# Side-chain choices in a minibinder for a Herbaspirillum head-tail joining protein

The starting design is a 93-residue minibinder that lays two helices against its target, a head-tail joining protein from Herbaspirillum.

Target: MKLAEDLTTFFRDFGENAHWQPSTGGQALDVLVIFDNPDDLVLGDQLLVQNTSTIMYVTGSLPGLAEEEVLTINGVQWRVQQPPKAVEDGKLTVAQIIEA

Starting design: SMLKRLIQMLIEALQMFERFLQFVKNVMDRLLRELAEAVGKDEEKAQEVIDDIKFMIKLKKRLSAIMITQIERIITRIIQVAERIMRNGGQDN

The predicted pose of the binder on its target:
Amino acid sequence: MKLAEDLTTFFRDFGENAHWQPSTGGQALDVLVIFDNPDDLVLGDQLLVQNTSTIMYVTGSLPGLAEEEVLTINGVQWRVQQPPKAVEDGKLTVAQIIEA
Amino acid sequence: SMLKRLIQMLIEALQMFERFLQFVKNVMDRLLRELAEAVGKDEEKAQEVIDDIKFMIKLKKRLSAIMITQIERIITRIIQVAERIMRNGGQDN
């Protein structure tokens, strides 16, 4: 079954690199994630709507990612706000993040 | 200028969405072919392909919603900037 290869191709083509140095130490990880950052479109004094930034990644590719962990995406640090949640039958995981 | 940058962002977001839809189509074409080959011959394989098709439908729905929302946000910002320029006598600096 090639679905795992399709997901790899998908994240390669549409994902952005997230660099994660776990707070507990150990080896840093670089993983492609789908990054949804609505704050990129904020125009000056048009900050009245708070939109949640999120990452979506293959479940297990950021093992142990948890609330308060910090990731670097496009040179910016992001903090995980809540425990990541499995979606799509546990094959994908979503985490809410805020700029650190 | 801000308006030019936003228009370029919209073009890029639309191009990304087109590539995403082509990706989904290519995977679904393969899965449907695999289903046709397995049905009536390999029940376990056919069920695995059905589960993959169901997952692809869910993935398509989730990512389409994300990408469409991103596109709508860009369009909303373009409109806001254009209206601001119209109020400011044509200046978009």

Binder helix 1 runs across target D6, F10 and F14 and reaches L41 and L43. Helix 2 stretches from target L3, past the acidic E88 and D89 loop, to D36 and L41.

All structures and effects here are computed predictions, and real binding may differ. Each variant makes one substitution in the template, the best design so far, and is compared with it.

## 1. Position 16

Q: What does M to K at position 16 do?

A: Predicted affinity increases, and this variant becomes the template. Both residues rest against target F14 from helix 1, so the contacts do not explain the gain. Lysine may suit a partly exposed spot, with its carbon chain on the ring and its charge in water.

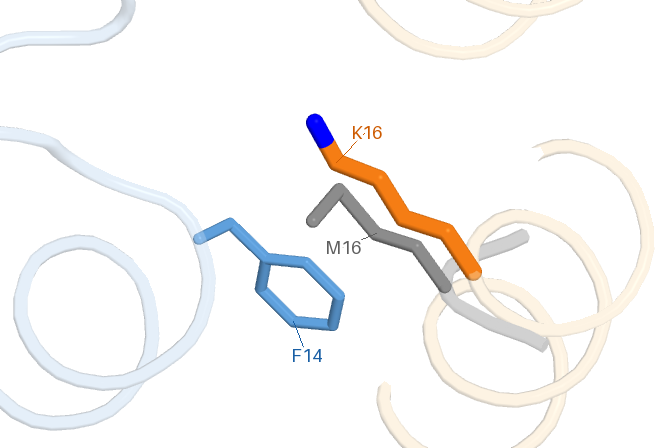
M to K at position 16 beside target F14, with the old side chain gray, the new one orange and target residues blue. In every panel, a dashed line is a polar contact in that particular model; the text goes by what most predictions agree on, which may be fewer bonds.

## 2. Position 30

Q: How does R to L at position 30 fare?

A: It decreases predicted affinity. On helix 1, R30 forms a salt bridge with target D6 and touches the like-charged K2. Leucine makes no lasting contact, and losing the bridge apparently outweighs any relief from repulsion.

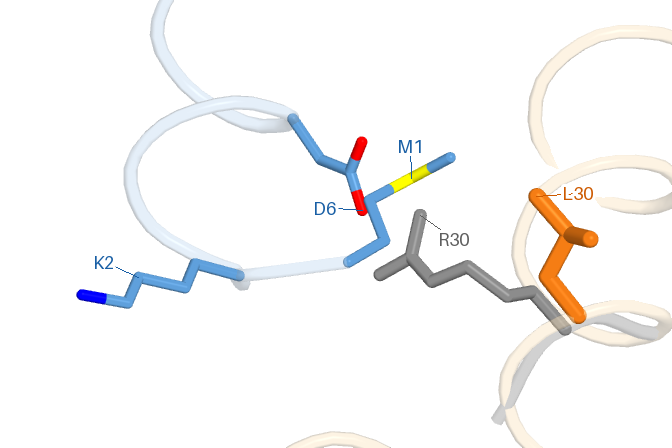
R to L at position 30, with target M1, K2 and D6.

## 3. Position 23

Q: What follows from F to Y at position 23?

A: Predicted affinity decreases. F23, on helix 1, lies against target D6, T9, F10 and F14. Tyrosine keeps the aromatic neighbors and hydrogen-bonds to the D6 backbone, but gives up packing with D6 and T9. The new bond may not repay the cost of accommodating a hydroxyl.

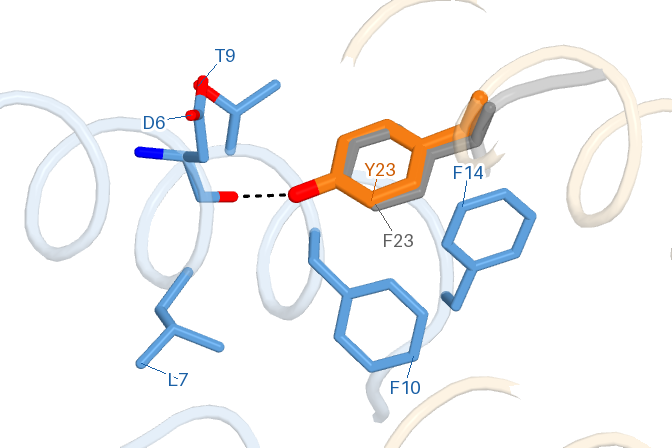
F to Y at position 23, with target D6, T9, F10 and F14.

## 4. Position 84

Q: What is the effect of R to E at position 84?

A: Predicted affinity stays about the same, and the template keeps arginine. Late in helix 2, R84 only grazes target D45, and glutamate finds no regular partner, so reversing the charge probably disturbs little.

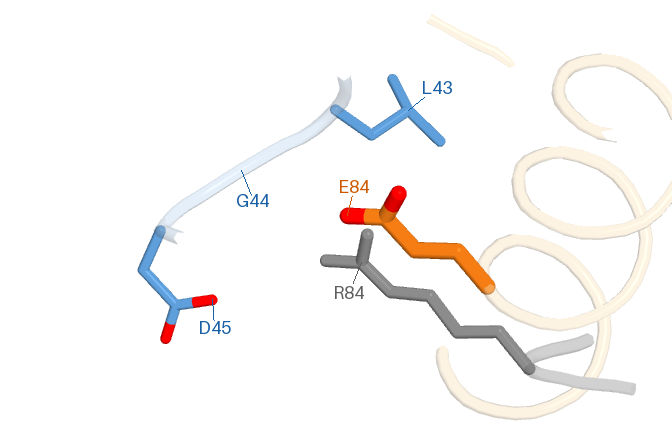
R to E at position 84, with target L43, G44 and D45.

## 5. Position 58

Q: What happens with K to N at position 58?

A: There is little change in predicted affinity, so lysine stays. This helix 2 position trades a salt bridge with target D89 for a hydrogen bond to E88. Binder L59 gains packing with target F10, while binder M2, R62 and L63 lose theirs with target L43, E88 and M56, respectively. Gains and losses may roughly cancel.

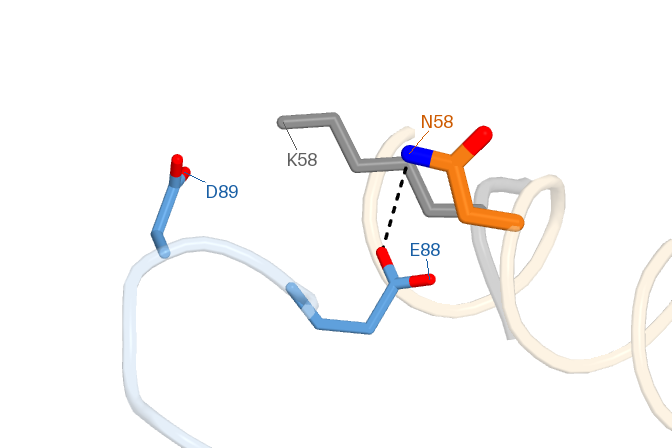
K to N at position 58, with target E88 and D89.

## 6. Position 66

Q: How does I to L at position 66 compare with the template?

A: Predicted affinity increases, and the substitution is carried forward. Both isomers sit against target D36 from helix 2, but binder M67 now also meets target F14. Moving the side-chain branch away from the backbone may let the helix settle more snugly.

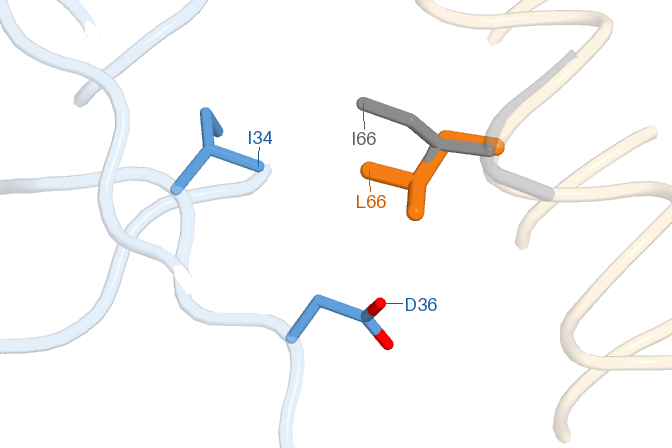
I to L at position 66, with target I34 and D36.

## 7. Position 77

Q: What does R to F at position 77 do?

A: Predicted affinity decreases sharply. On helix 2, R77 hydrogen-bonds to the backbone of target L41 and leans on L43. Phenylalanine keeps the L43 contact but cannot donate that bond. Binder Q70 also loses its hydrogen bond to target D36, and binder R62 its packing with target E88, suggesting a disturbance along the helix.

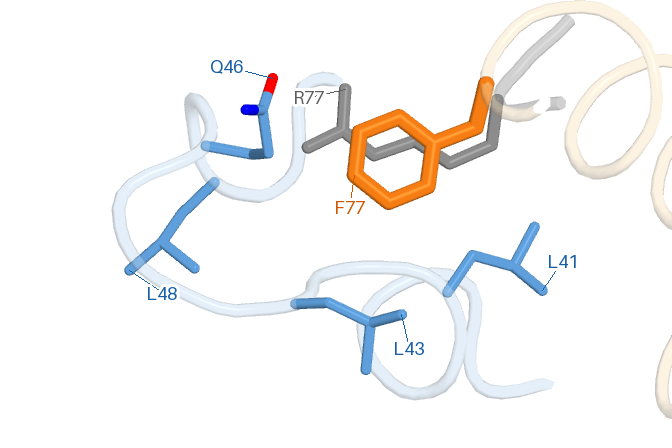
R to F at position 77, with target L41, L43, Q46 and L48.

## 8. Position 66

Q: What comes of L to N at position 66?

A: The result is a decrease in predicted affinity. Asparagine only brushes target D36, where leucine sits firmly. Binder R73 gains contact with target L41, but the binder-to-target packing of R62 with E88 and M67 with F14 disappears, as does the Q70 hydrogen bond to D36. A small polar residue probably supports this stretch less well.

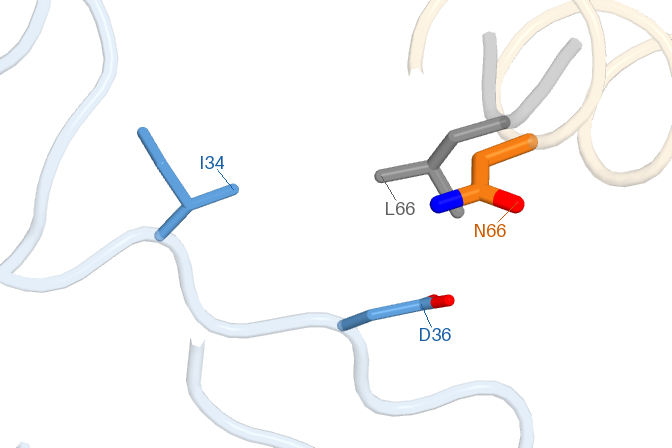
L to N at position 66, with target I34 and D36.

## 9. Position 84

Q: How does R to K at position 84 fare?

A: Predicted affinity is essentially unchanged, and the template stands. Arginine here just skims target L43, whereas lysine forms a salt bridge with target D45, and binder L6 picks up target L43. A bridge at the edge may add little because water competes for both charges.

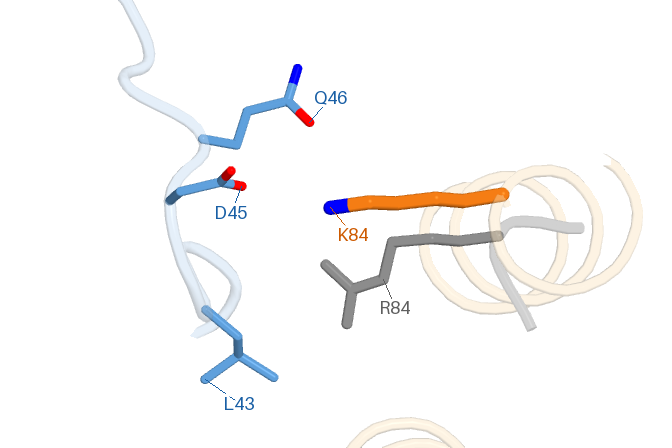
R to K at position 84, with target L43, D45 and Q46.

## 10. Position 62

Q: What is the effect of R to Y at position 62?

A: A large decrease in predicted affinity follows. From helix 2, R62 lies along target V87 and E88 and pairs with the E88 charge. Neutral tyrosine touches target M56 instead. Binder M67 also leaves target F14, and binder R77 loses its bond to the target L41 backbone. The missing salt bridge and these wider losses probably both contribute.

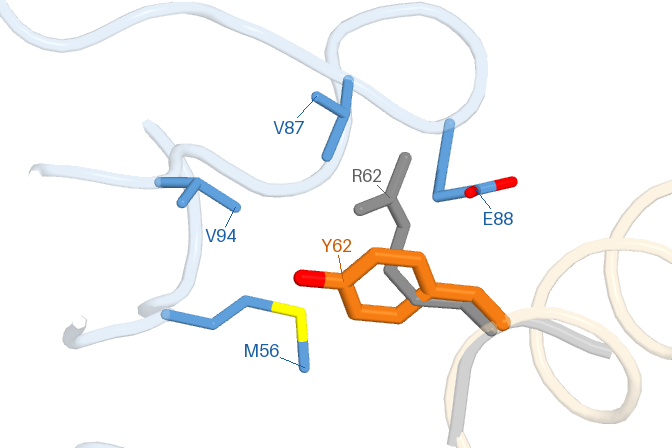
R to Y at position 62, with target M56, V87, E88 and V94.

## 11. Position 55

Q: What happens with F to N at position 55?

A: Predicted affinity decreases. The F55 ring on helix 2 nestles among target L3, L7, E88, K91 and L92, while asparagine reaches only L3 and K91. Binder D52 also loses target L3. Binder L59 takes up target L7 and L92, but apparently cannot replace the ring's broad nonpolar surface.

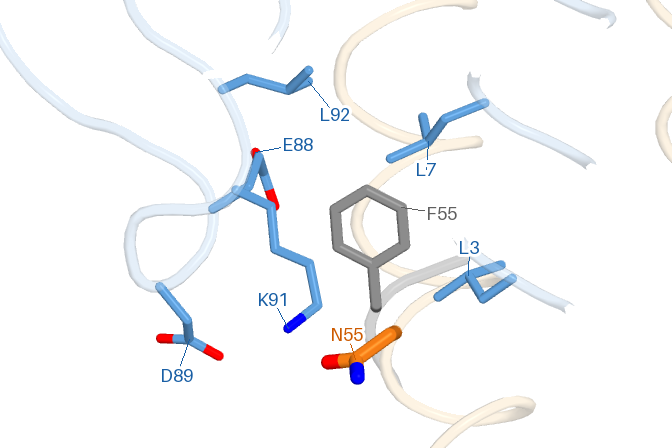
F to N at position 55, with target L3, L7, E88, K91 and L92.

## 12. Position 73

Q: What follows from R to E at position 73?

A: It greatly decreases predicted affinity. R73, on helix 2, forms a salt bridge with target D36 and rests on P38. Glutamate makes only glancing contact with target P38, D39 and N51, and the aspartates likely repel it. Binder R77 switches to a salt bridge with target D39, abandoning L43 and the L41 backbone.

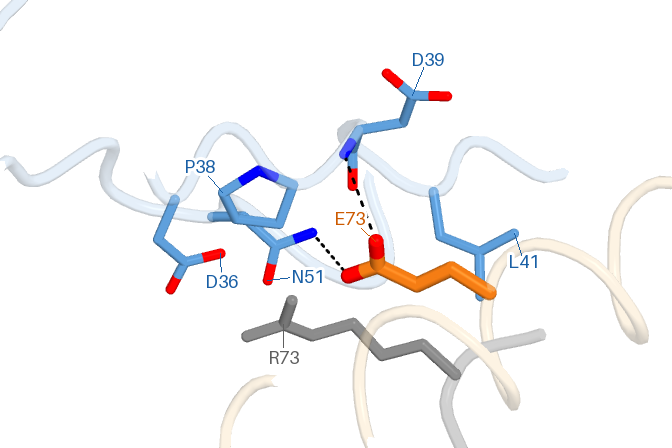
R to E at position 73, with target D36, P38, D39 and N51.

## 13. Position 63

Q: What does L to M at position 63 do?

A: Predicted affinity increases, making this variant the template. The helix 2 side chain keeps target F10 and exchanges target M56 for I34, while binder L59 also comes against F10. Flexible, unbranched methionine may fit this hydrophobic patch more closely.

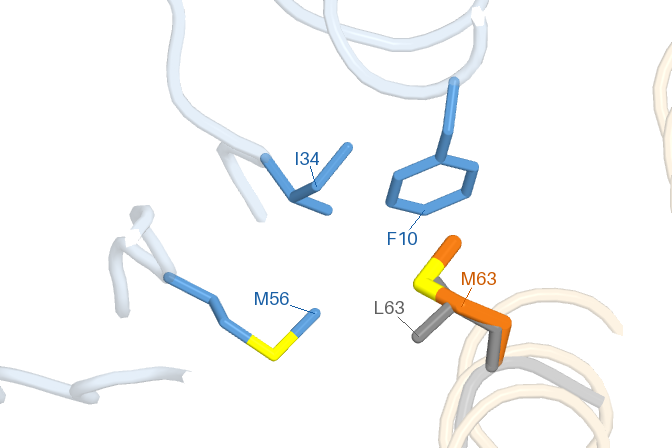
L to M at position 63, with target F10, I34 and M56.

## 14. Position 36

Q: What comes of A to R at position 36?

A: Predicted affinity holds roughly level, and alanine is kept. Neither residue at this helix 1 position keeps contact with the target, which probably explains why added size and charge matter so little.

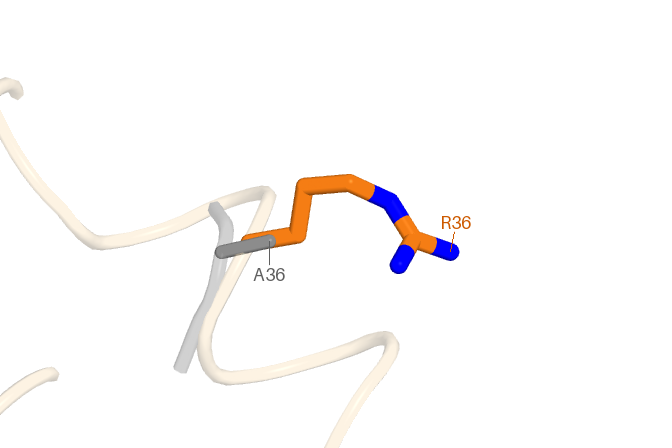
A to R at position 36, with no target residue near enough to show.

## 15. Position 62

Q: How does R to I at position 62 compare with the template?

A: Predicted affinity decreases. In this template R62 touches target M56, V87 and E88, forming a salt bridge with the last. Isoleucine retains only M56, although binder K58 now leans on target E88. As with tyrosine, nonpolar contact seems a poor exchange for arginine's reach and charge.

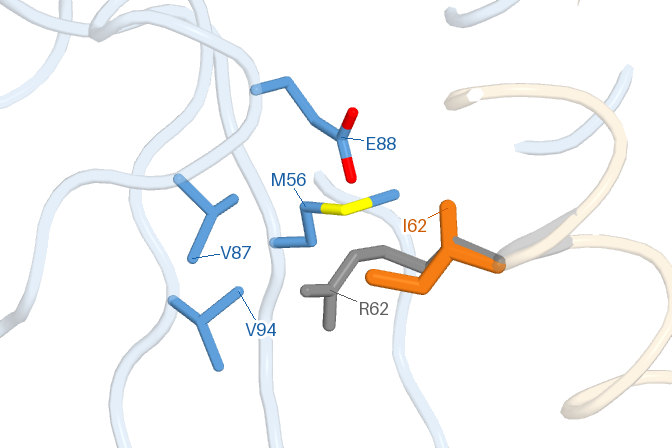
R to I at position 62, with target M56, V87, E88 and V94.

## 16. Position 2

Q: What is the effect of M to D at position 2?

A: Predicted affinity hardly moves, so methionine remains. M2, at the start of helix 1, touches target L43, and aspartate lets that contact go. This peripheral packing appears to contribute little.

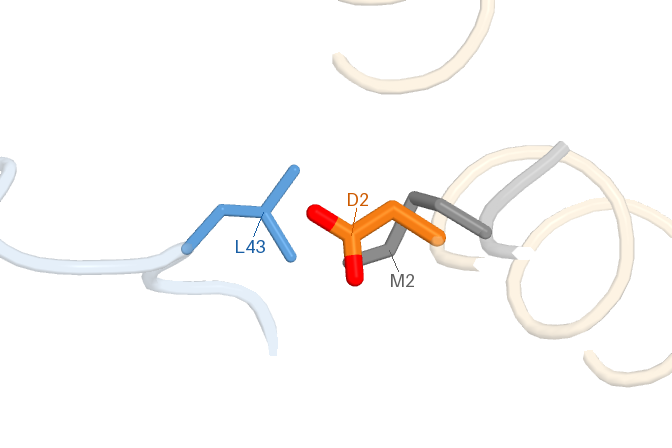
M to D at position 2, with target L43.

## 17. Position 2

Q: What happens with M to W at position 2?

A: The variant is about even in predicted affinity and is not adopted. Tryptophan rests on target L43 as methionine does, and binder R84 gains a salt bridge with target D45. Extra bulk and charge pairing seem to count for little at this edge.

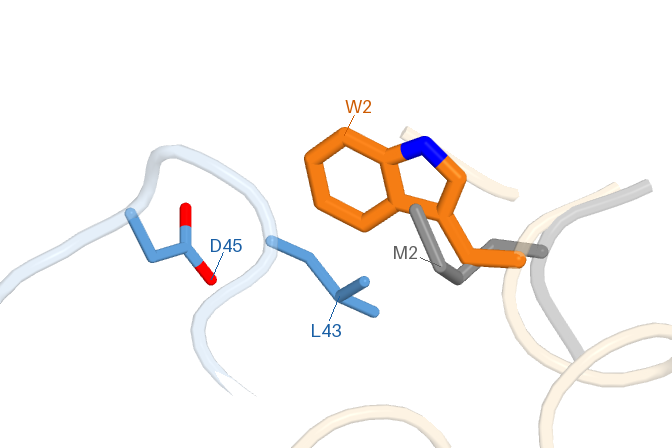
M to W at position 2, with target L43 and D45.

## The final design

The best design is variant 13, which combines M to K at position 16, I to L at position 66 and L to M at position 63. Its predicted affinity is greatly increased over the start, and its interface is modelled with confidence.

Final design: SMLKRLIQMLIEALQKFERFLQFVKNVMDRLLRELAEAVGKDEEKAQEVIDDIKFMIKLKKRMSALMITQIERIITRIIQVAERIMRNGGQDN

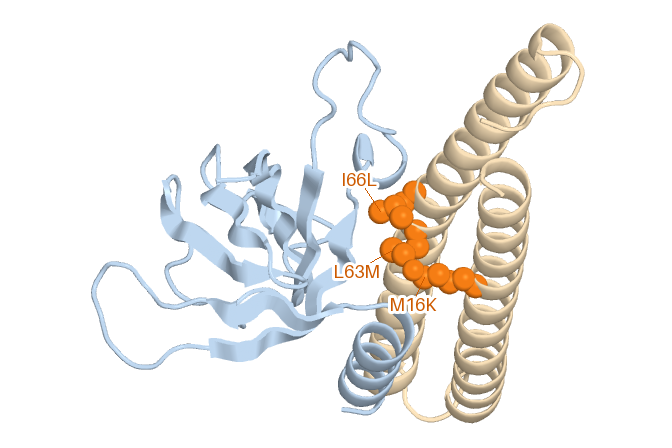
The final complex, with the target pale blue, the binder pale orange and the side chains that differ from the start as orange spheres.

## What this target wants

The predictions favor nonpolar cover over the target's hydrophobic surface: binder F23 by target F10, binder F55 among target L3, L7 and L92, and binder M63 against target F10 and I34. Leucine is the preferred residue of those tried at position 66, and lysine at position 16.

They also favor arginines around that core, with binder R30, R62 and R73 pairing with target D6, E88 and D36, respectively. Arginine is strongly preferred to phenylalanine at position 77 too, although its bond to the target L41 backbone does not persist in the final model.

Binder positions 2, 36, 58 and 84 tolerate the substitutions tried, without clear gain. The changes to avoid are asparagine at 55 or 66, tyrosine at 23, leucine at 30 and isoleucine at 62. The largest predicted losses come from an aromatic ring in place of arginine at 62 or 77, or a negative charge at 73.